Student: How does a nanobody grip a mostly helical surface where oily phenylalanines, leucines and methionines lie among lysines, glutamines and asparagines? That is the problem posed by this YlbF family regulator from Tepidibacter.

The target sequence is: MNNKTKELVEFICDTDEFMNLKNAKRNIDKNKNLKKQVDDFKKRQLKMQKSKLSKEQLNSEMMRLNNDFKALHEIPQVTEFFQSTKEFNNMMFNLFKEINILLDSKLNSKK

The starting nanobody is: QVQLVESGGGLVQAGGSLRLSCGASGTPFRPKRMGWYRQASGKQRELVASITSDGTTNYADSVKGRFTISRDNAKNTVYLQMNSLKPEDTAVYYCKADILVLGYLLDYWGQGTQVTVSS

Predicted starting complex, target first:
């Protein structure tokens, strides 16, 4: 199980989608100010998802997050990073789809 | 490709009801949050309602008591029941889904569905 999981992760890391994502992340991380902005935005998104905020607090934070998100996505490196993340997610979906096709074939195998 | 498909919009008289649906496809992941935004002509897009995967809801003050958001996690589908509709509710309604990938929330938007409330 562990060795097969490592092999799968190595395969995923060799895809163009993952290499593009890694390069896009590296381009953000080279700029300390940009890295801080993206990291702070990520922390705020996750905090909002985990917190049991009041309705008023949630509305206020969602409005601020939407405004900050719009400004952040005007920066080309950030746009590229989030687009690369979406492309990676699409590749992962296709991988899961292929796994399901193969498992269905095995389930219906006469041998 | 993650796709959000809205349905259920249309023309309705004031006081009437509509039910919007939005299904998220093209992802093996359950969205952490789904919601509805609306944009009236010449105005900024605003949050209408949102719901997390664990069922926590949030509503704009202007729709509280009239609109109800719900979701079916098995179908990755969100619904907006809109009752007691007013002409001020006329807008394009957009579905949004937030999907967590590698610690980042990815925002996906539908193309929108028109809701028109006549007086």
């Amino acid at each position: 199980m562990n060795n097969k999981t490592k092999e799968l992760v190595e395969f995923i890391c060799d895809t163009d989608e993952f290499m593009n994502l890694k390069n896009a992340k590296r381009n953000i991380d080279k700029n300390k100010n940009l890295k801080k902005q993206v990291d702070d935005f990520k922390k705020r998104q996750l905090k909002m998802q985990k917190s049991k905020l009041s309705k008023e607090q949630l509305n206020s934070e969602m409005m601020r997050l939407n405004n900050d998100f719009k400004a952040l996505h005007e920066i080309p490196q950030v746009t590229e990073f989030f687009q690369s993340t979406k492309e990676f997610n699409n590749m992962m979906f296709n991988l899961f789809k292929e796994i399901n096709i193969l498992l269905d074939s095995k389930l219906n195998s006469k041998k | 490709q993650v796709q959000l498909v809205e349905s259920g919009g249309g023309l309705v008289q004031a006081g009437g009801s509509l039910r919007l649906s939005c299904g998220a496809s093209g992802t093996p992941f359950r969205p952490k949050r789904m919601g509805w935004y609306r944009q009236a002509s010449g105005k900024q897009r605003e949050l209408v309602a949102s719901i997390t995967s664990d069922g926590t809801t949030n509503y704009a003050d202007s729709v509280k008591g009239r609109f109800t958001i719900s979701r079916d996690n098995a179908k990755n589908t969100v619904y907006l029941q809109m009752n007691s509709l007013k002409p001020e509710d006329t807008a394009v309604y957009y579905c949004k889904a937030d999907i967590l990938v590698l610690g980042y929330l990815l925002d996906y938007w539908g193309q929108g569905t028109q809701v028109t409330v006549s007086s």

Tutor: It has to cover nonpolar patches while leaving polar groups with partners or access to water. Every structure here is modelled, and every verdict on binding is a prediction from that modelled interface, not a measurement. Numbering runs sequentially along each chain rather than by an antibody scheme.

Student: What does Y104F do in the binder's CDR3 loop?

Tutor: Predicted affinity decreases. Y104 rests against target K42, F81 and F82, whereas the phenylalanine candidate cannot be placed reliably on the target. Only a hydroxyl is removed, which suggests that the ring's polar tip matters.

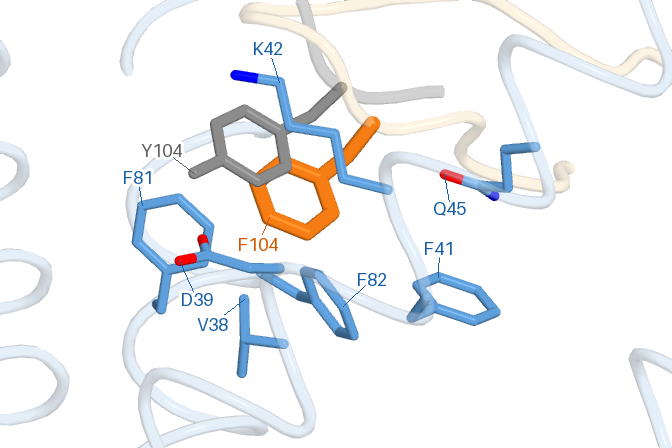
Y104F beside target V38, K42, F81 and F82, with the old side chain gray, the new one orange and target residues blue. These views use one predicted model apiece and draw its polar contacts as dashes; the text goes by what most predictions agree on, which may be fewer bonds.

Student: And K96G, at the base of CDR3?

Tutor: It comes out behind the starting design in the prediction. Binder K96 has no consistent target contact, and the glycine version has no dependable pose, so contacts don't explain this. Glycine might loosen the loop's foundation.

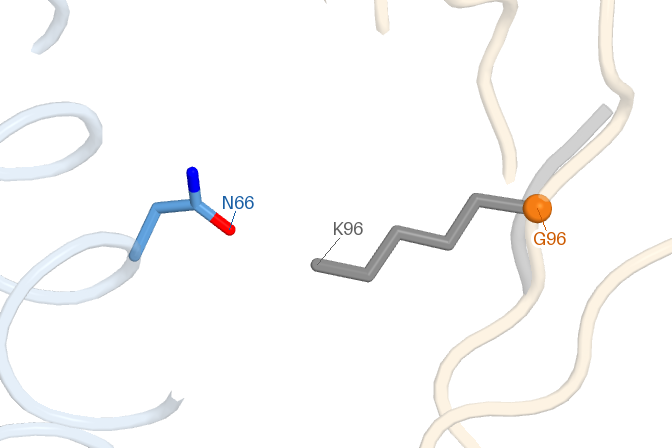
K96G, shown with target N66.

Student: What about G26S/Y108L, in CDR1 and CDR3?

Tutor: The pair underperforms in silico. Originally, binder G26 grazes target F93 and binder Y108 lies against target K86. After the changes the binding geometry is uncertain, and neither can be blamed separately.

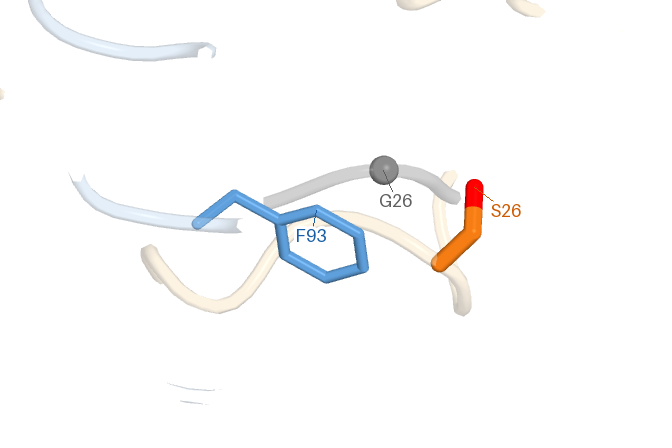
G26S near target F93, with the variant laid onto the earlier design's pose.

Student: How does N58S fare in CDR2?

Tutor: It is computed to be unfavorable. Binder N58 sits against target L58, and the shorter serine may not reach that far. With no trustworthy pose for the candidate, that remains a guess.

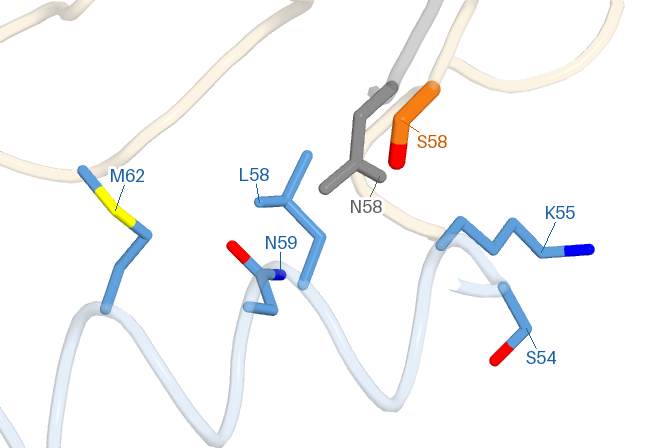
N58S among target K55, L58, N59 and M62.

Student: What happens with R33S in CDR1?

Tutor: Predicted affinity decreases, so the starting design remains the current lead. Binder R33 brushes target M48, Q49, L58 and M62, while the serine candidate finds no convincing placement. Arginine's reach or charge may help even where contact is light.

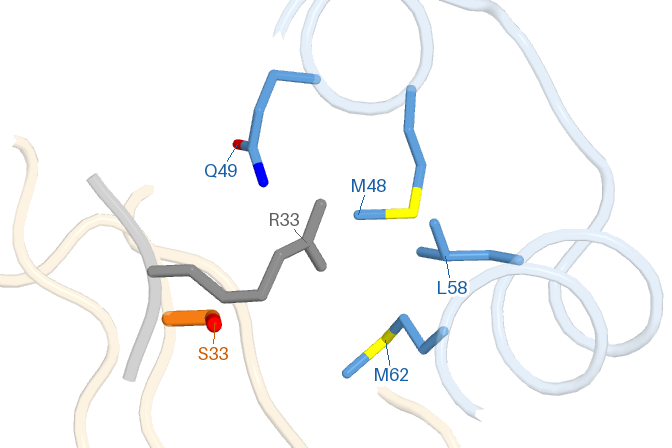
R33S with target M48, Q49, L58 and M62.

Student: And D107Y in CDR3?

Tutor: Predicted affinity increases greatly, making this the current lead. The aspartate touches target F69 and makes a backbone hydrogen bond to K86. Tyrosine instead hydrogen-bonds to target Q45 and lies against L65, N66 and F69. An aromatic ring with a polar tip plausibly suits this partly oily patch better than a small charged group does. Elsewhere, binder Y37 gains contact with target M63, and binder Y37 and K96 both gain hydrogen bonds to target N66.

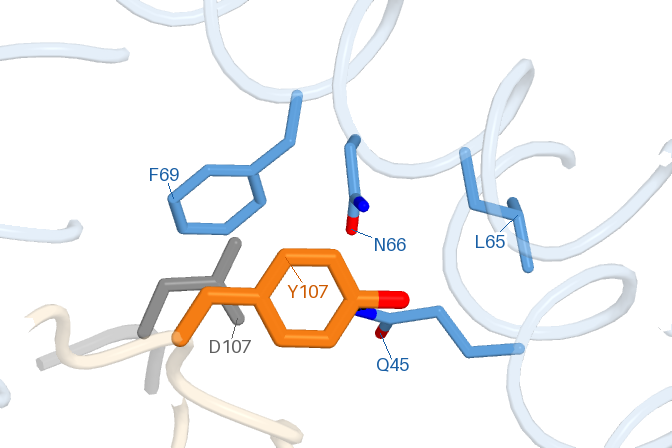
D107Y beside target Q45, L65, N66 and F69.

Student: What does G26L do on that background?

Tutor: It comes out behind in the prediction. Glycine lightly touches target N89, N90 and F93, leucine only F93, and the pose shifts. New contacts appear, including a salt bridge from binder D61 to target K55, but binder Y37 loses target M63 and N66, and binder R33 loses M62. The added bulk may force a less suitable arrangement.

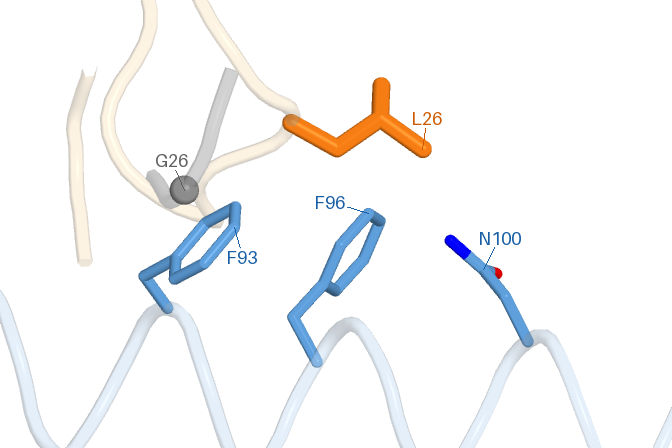
G26L near target F93, F96 and N100, with the old binder laid onto the new pose.

Student: How about D98E/L102I, both in CDR3?

Tutor: Predicted affinity is essentially unchanged, and the pair is not kept. Binder position 98 goes from no stable contact to a faint one with target Q49, while either side chain at 102 meets target F88. Both changes preserve chemical character, which may explain the tie.

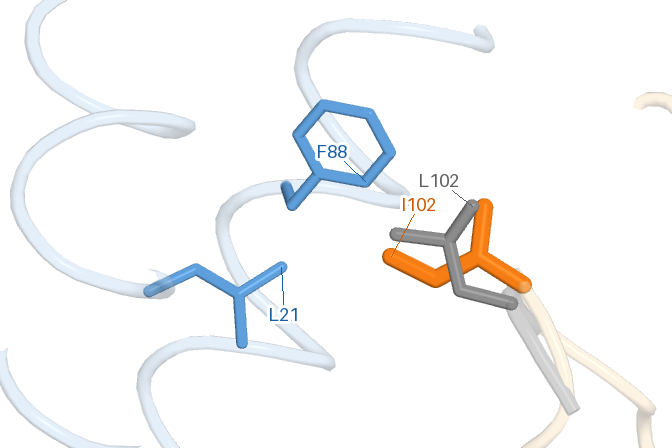
L102I with target L21 and F88.

Student: And V101I/L105Y in the same loop?

Tutor: This candidate outperforms the current lead in silico and replaces it. Binder I101 keeps valine's contacts with target T85 and N89. Y105 retains the packing and backbone hydrogen bond to target Q45 and also reaches Q49. Hydrogen bonds appear from binder G26, R33 and Y59 to target N89, Q49 and N59, respectively, though R33 leaves target M62. The larger side chains may fill the interface better, but their contributions can't be separated.

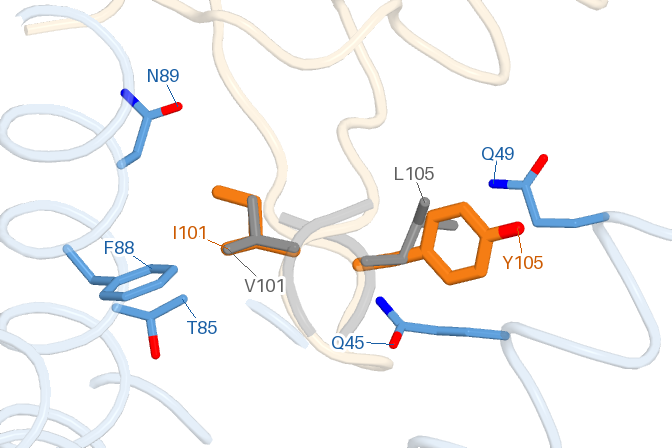
V101I/L105Y among target Q45, Q49, T85, F88 and N89.

Student: What does F29Y do in CDR1?

Tutor: It finishes about level in the prediction, so F29 stays. Phenylalanine contacts target N89 and M92, while tyrosine keeps only N89, at no evident cost.

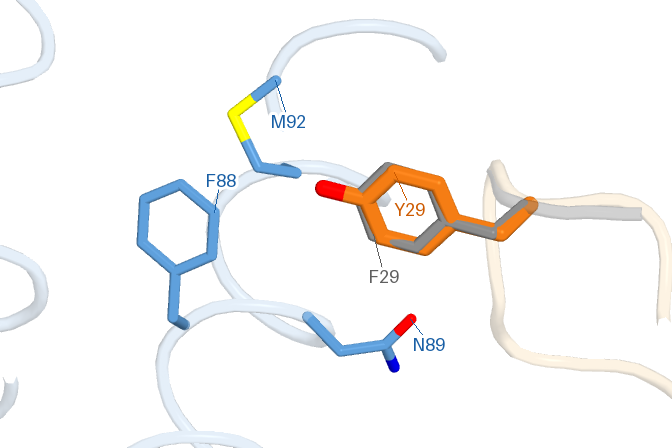
F29Y beside target F88, N89 and M92.

Student: How does Y104F behave in this newer lead?

Tutor: Predicted affinity decreases sharply. Tyrosine lies against target K25, K42 and F81, whereas phenylalanine gives up K25 and adds V38 and F82. Binder Y105 and Y107 gain some packing, but binder Y59 loses its backbone hydrogen bond to target N59. Extra nonpolar contact apparently cannot replace a hydroxyl at this lysine-flanked site.

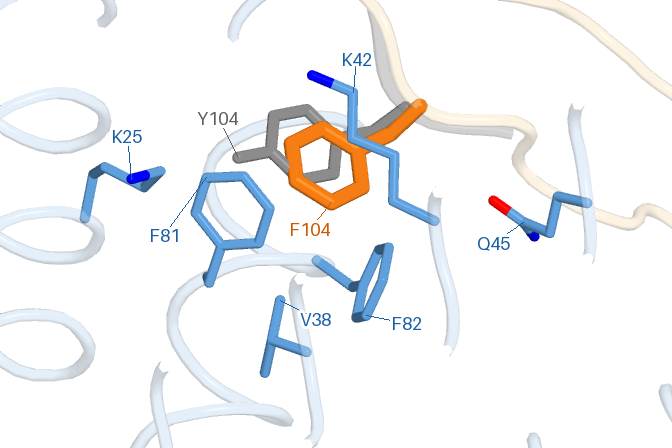
Y104F with target K25, V38, K42, F81 and F82.

Student: What about L106I in CDR3?

Tutor: It comes out ahead in the prediction and becomes the current lead. Both isomers contact target F82, T85 and K86, so the partners alone don't explain the gain. Isoleucine branches closer to the backbone, which might steady the loop or improve the fit.

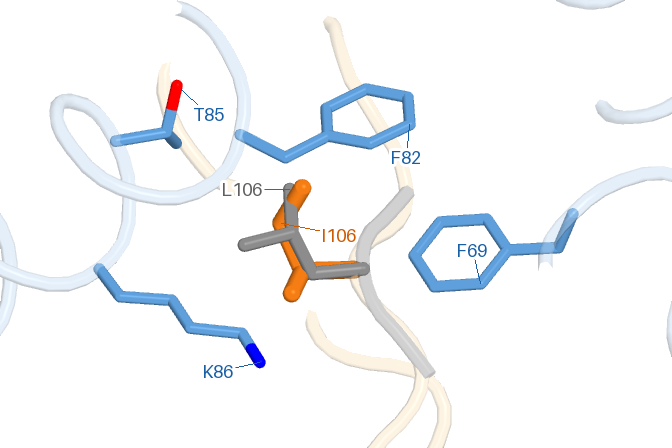
L106I among target F69, F82, T85 and K86.

Student: And G26E in CDR1?

Tutor: The change is computed to be unfavorable. Glutamate leans on target F93, but glycine's backbone hydrogen bond to target N89 disappears, and binder F29 loses target M92. Every candidate replacing G26 has fallen behind, suggesting that its small size or backbone freedom is useful.

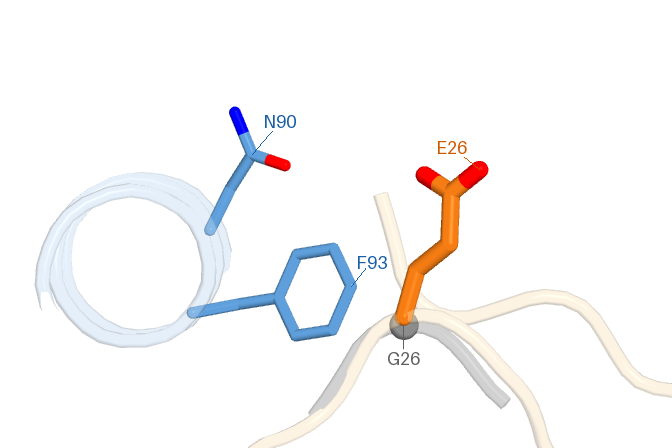
G26E near target N90 and F93.

Student: What happens with Y104F/Y107Q?

Tutor: That candidate underperforms by a wide margin in silico. Binder F104 again trades target K25 for V38 and F82. Binder Q107 only skims target Q45, N66, F69 and K86, without tyrosine's hydrogen bond or close packing. In CDR1, G26 and T27 lose their hydrogen bonds to target N89, and P28 loses target M92. This pair alone can't apportion the damage.

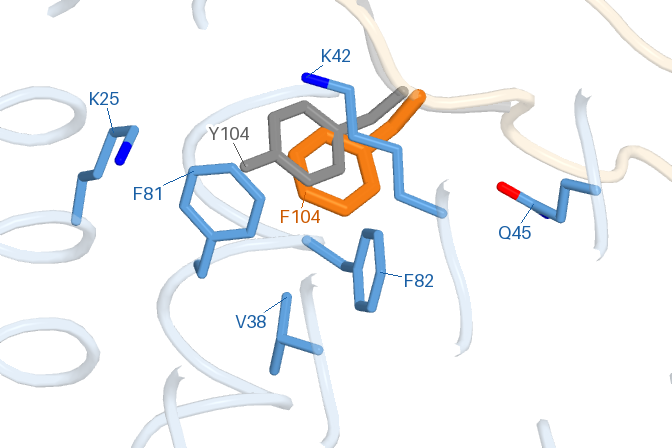
The Y104F change of the pair, beside target K25, V38, K42, F81 and F82.

Student: And Y104F by itself on the same lead?

Tutor: Predicted affinity decreases, so Y104 stays. The ring switches partners in the same way, and the same CDR1 contacts vanish, although binder R33 picks up target M62. The decline is smaller than the pair's, which suggests that Y107Q carries its own cost.

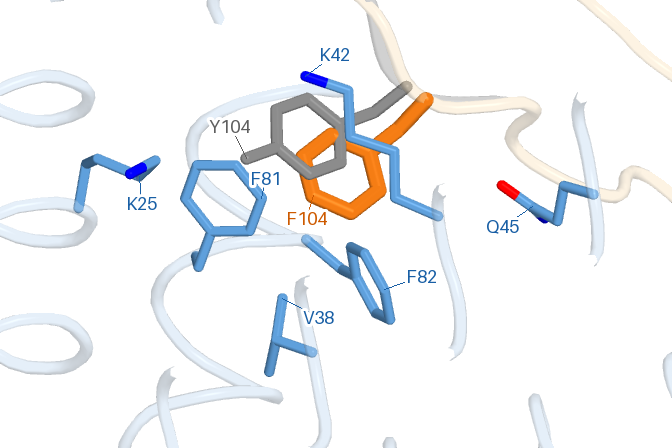
Y104F alone, with target K25, V38, K42, F81 and F82.

Student: What does D98S do in CDR3?

Tutor: It falls behind in the prediction. In the current lead, binder D98 hydrogen-bonds to target Q49, while serine holds no lasting contact. Since glutamate is tolerated in the earlier pair, a carboxylate with enough reach may be what counts.

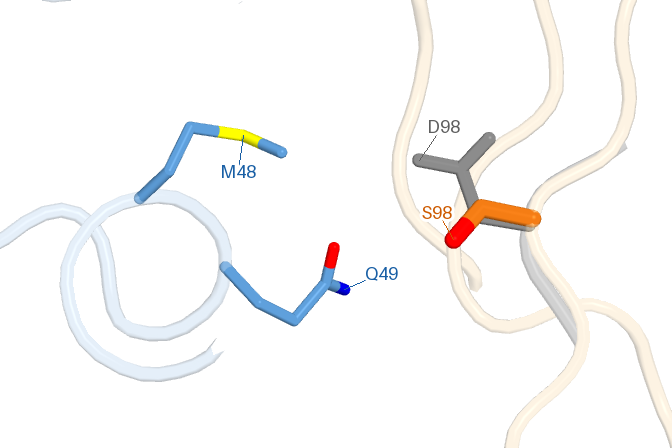
D98S beside target M48 and Q49.

Student: Which design is best overall?

Tutor: The one carrying V101I/L105Y/L106I/D107Y. It comes out far ahead of the start in the prediction, with a confidently modelled interface.

Its sequence is: QVQLVESGGGLVQAGGSLRLSCGASGTPFRPKRMGWYRQASGKQRELVASITSDGTTNYADSVKGRFTISRDNAKNTVYLQMNSLKPEDTAVYYCKADILILGYYIYYWGQGTQVTVSS

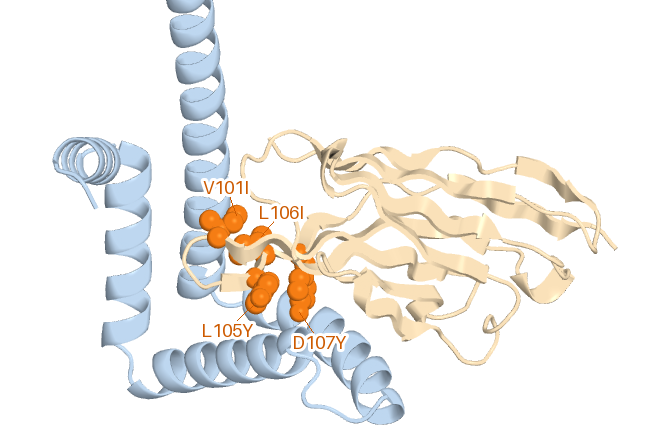
The whole final complex, with the target pale blue, the binder pale orange and the side chains that differ from the start as orange spheres.

Student: So what does this target want from a binder?

Tutor: The predictions favor a CDR3 that combines tyrosines with branched nonpolar side chains. The clearest cases are binder Y107, which covers target L65, N66 and F69 while bonding to Q45, and binder Y104, which sits among target K25, K42 and F81. Both sites seem to suit a ring with a polar tip. Isoleucine is preferred to leucine at binder 106, against target F82, T85 and K86. Binder I101 and Y105 are favored as a pair, and L102 covers target F18 and F88.

Around that loop, the modelled interface is tied down by hydrogen bonds: binder G26 and T27 to target N89, binder R33 and D98 to target Q49, binder N58 and Y59 to target N59, and binder Y37 and K96 to target N66. The predictions favor keeping those partners, and they disfavor replacing glycine at binder 26, trimming R33, N58, K96 or D98 to very small residues, removing the hydroxyl at 104, or giving up the ring at 107.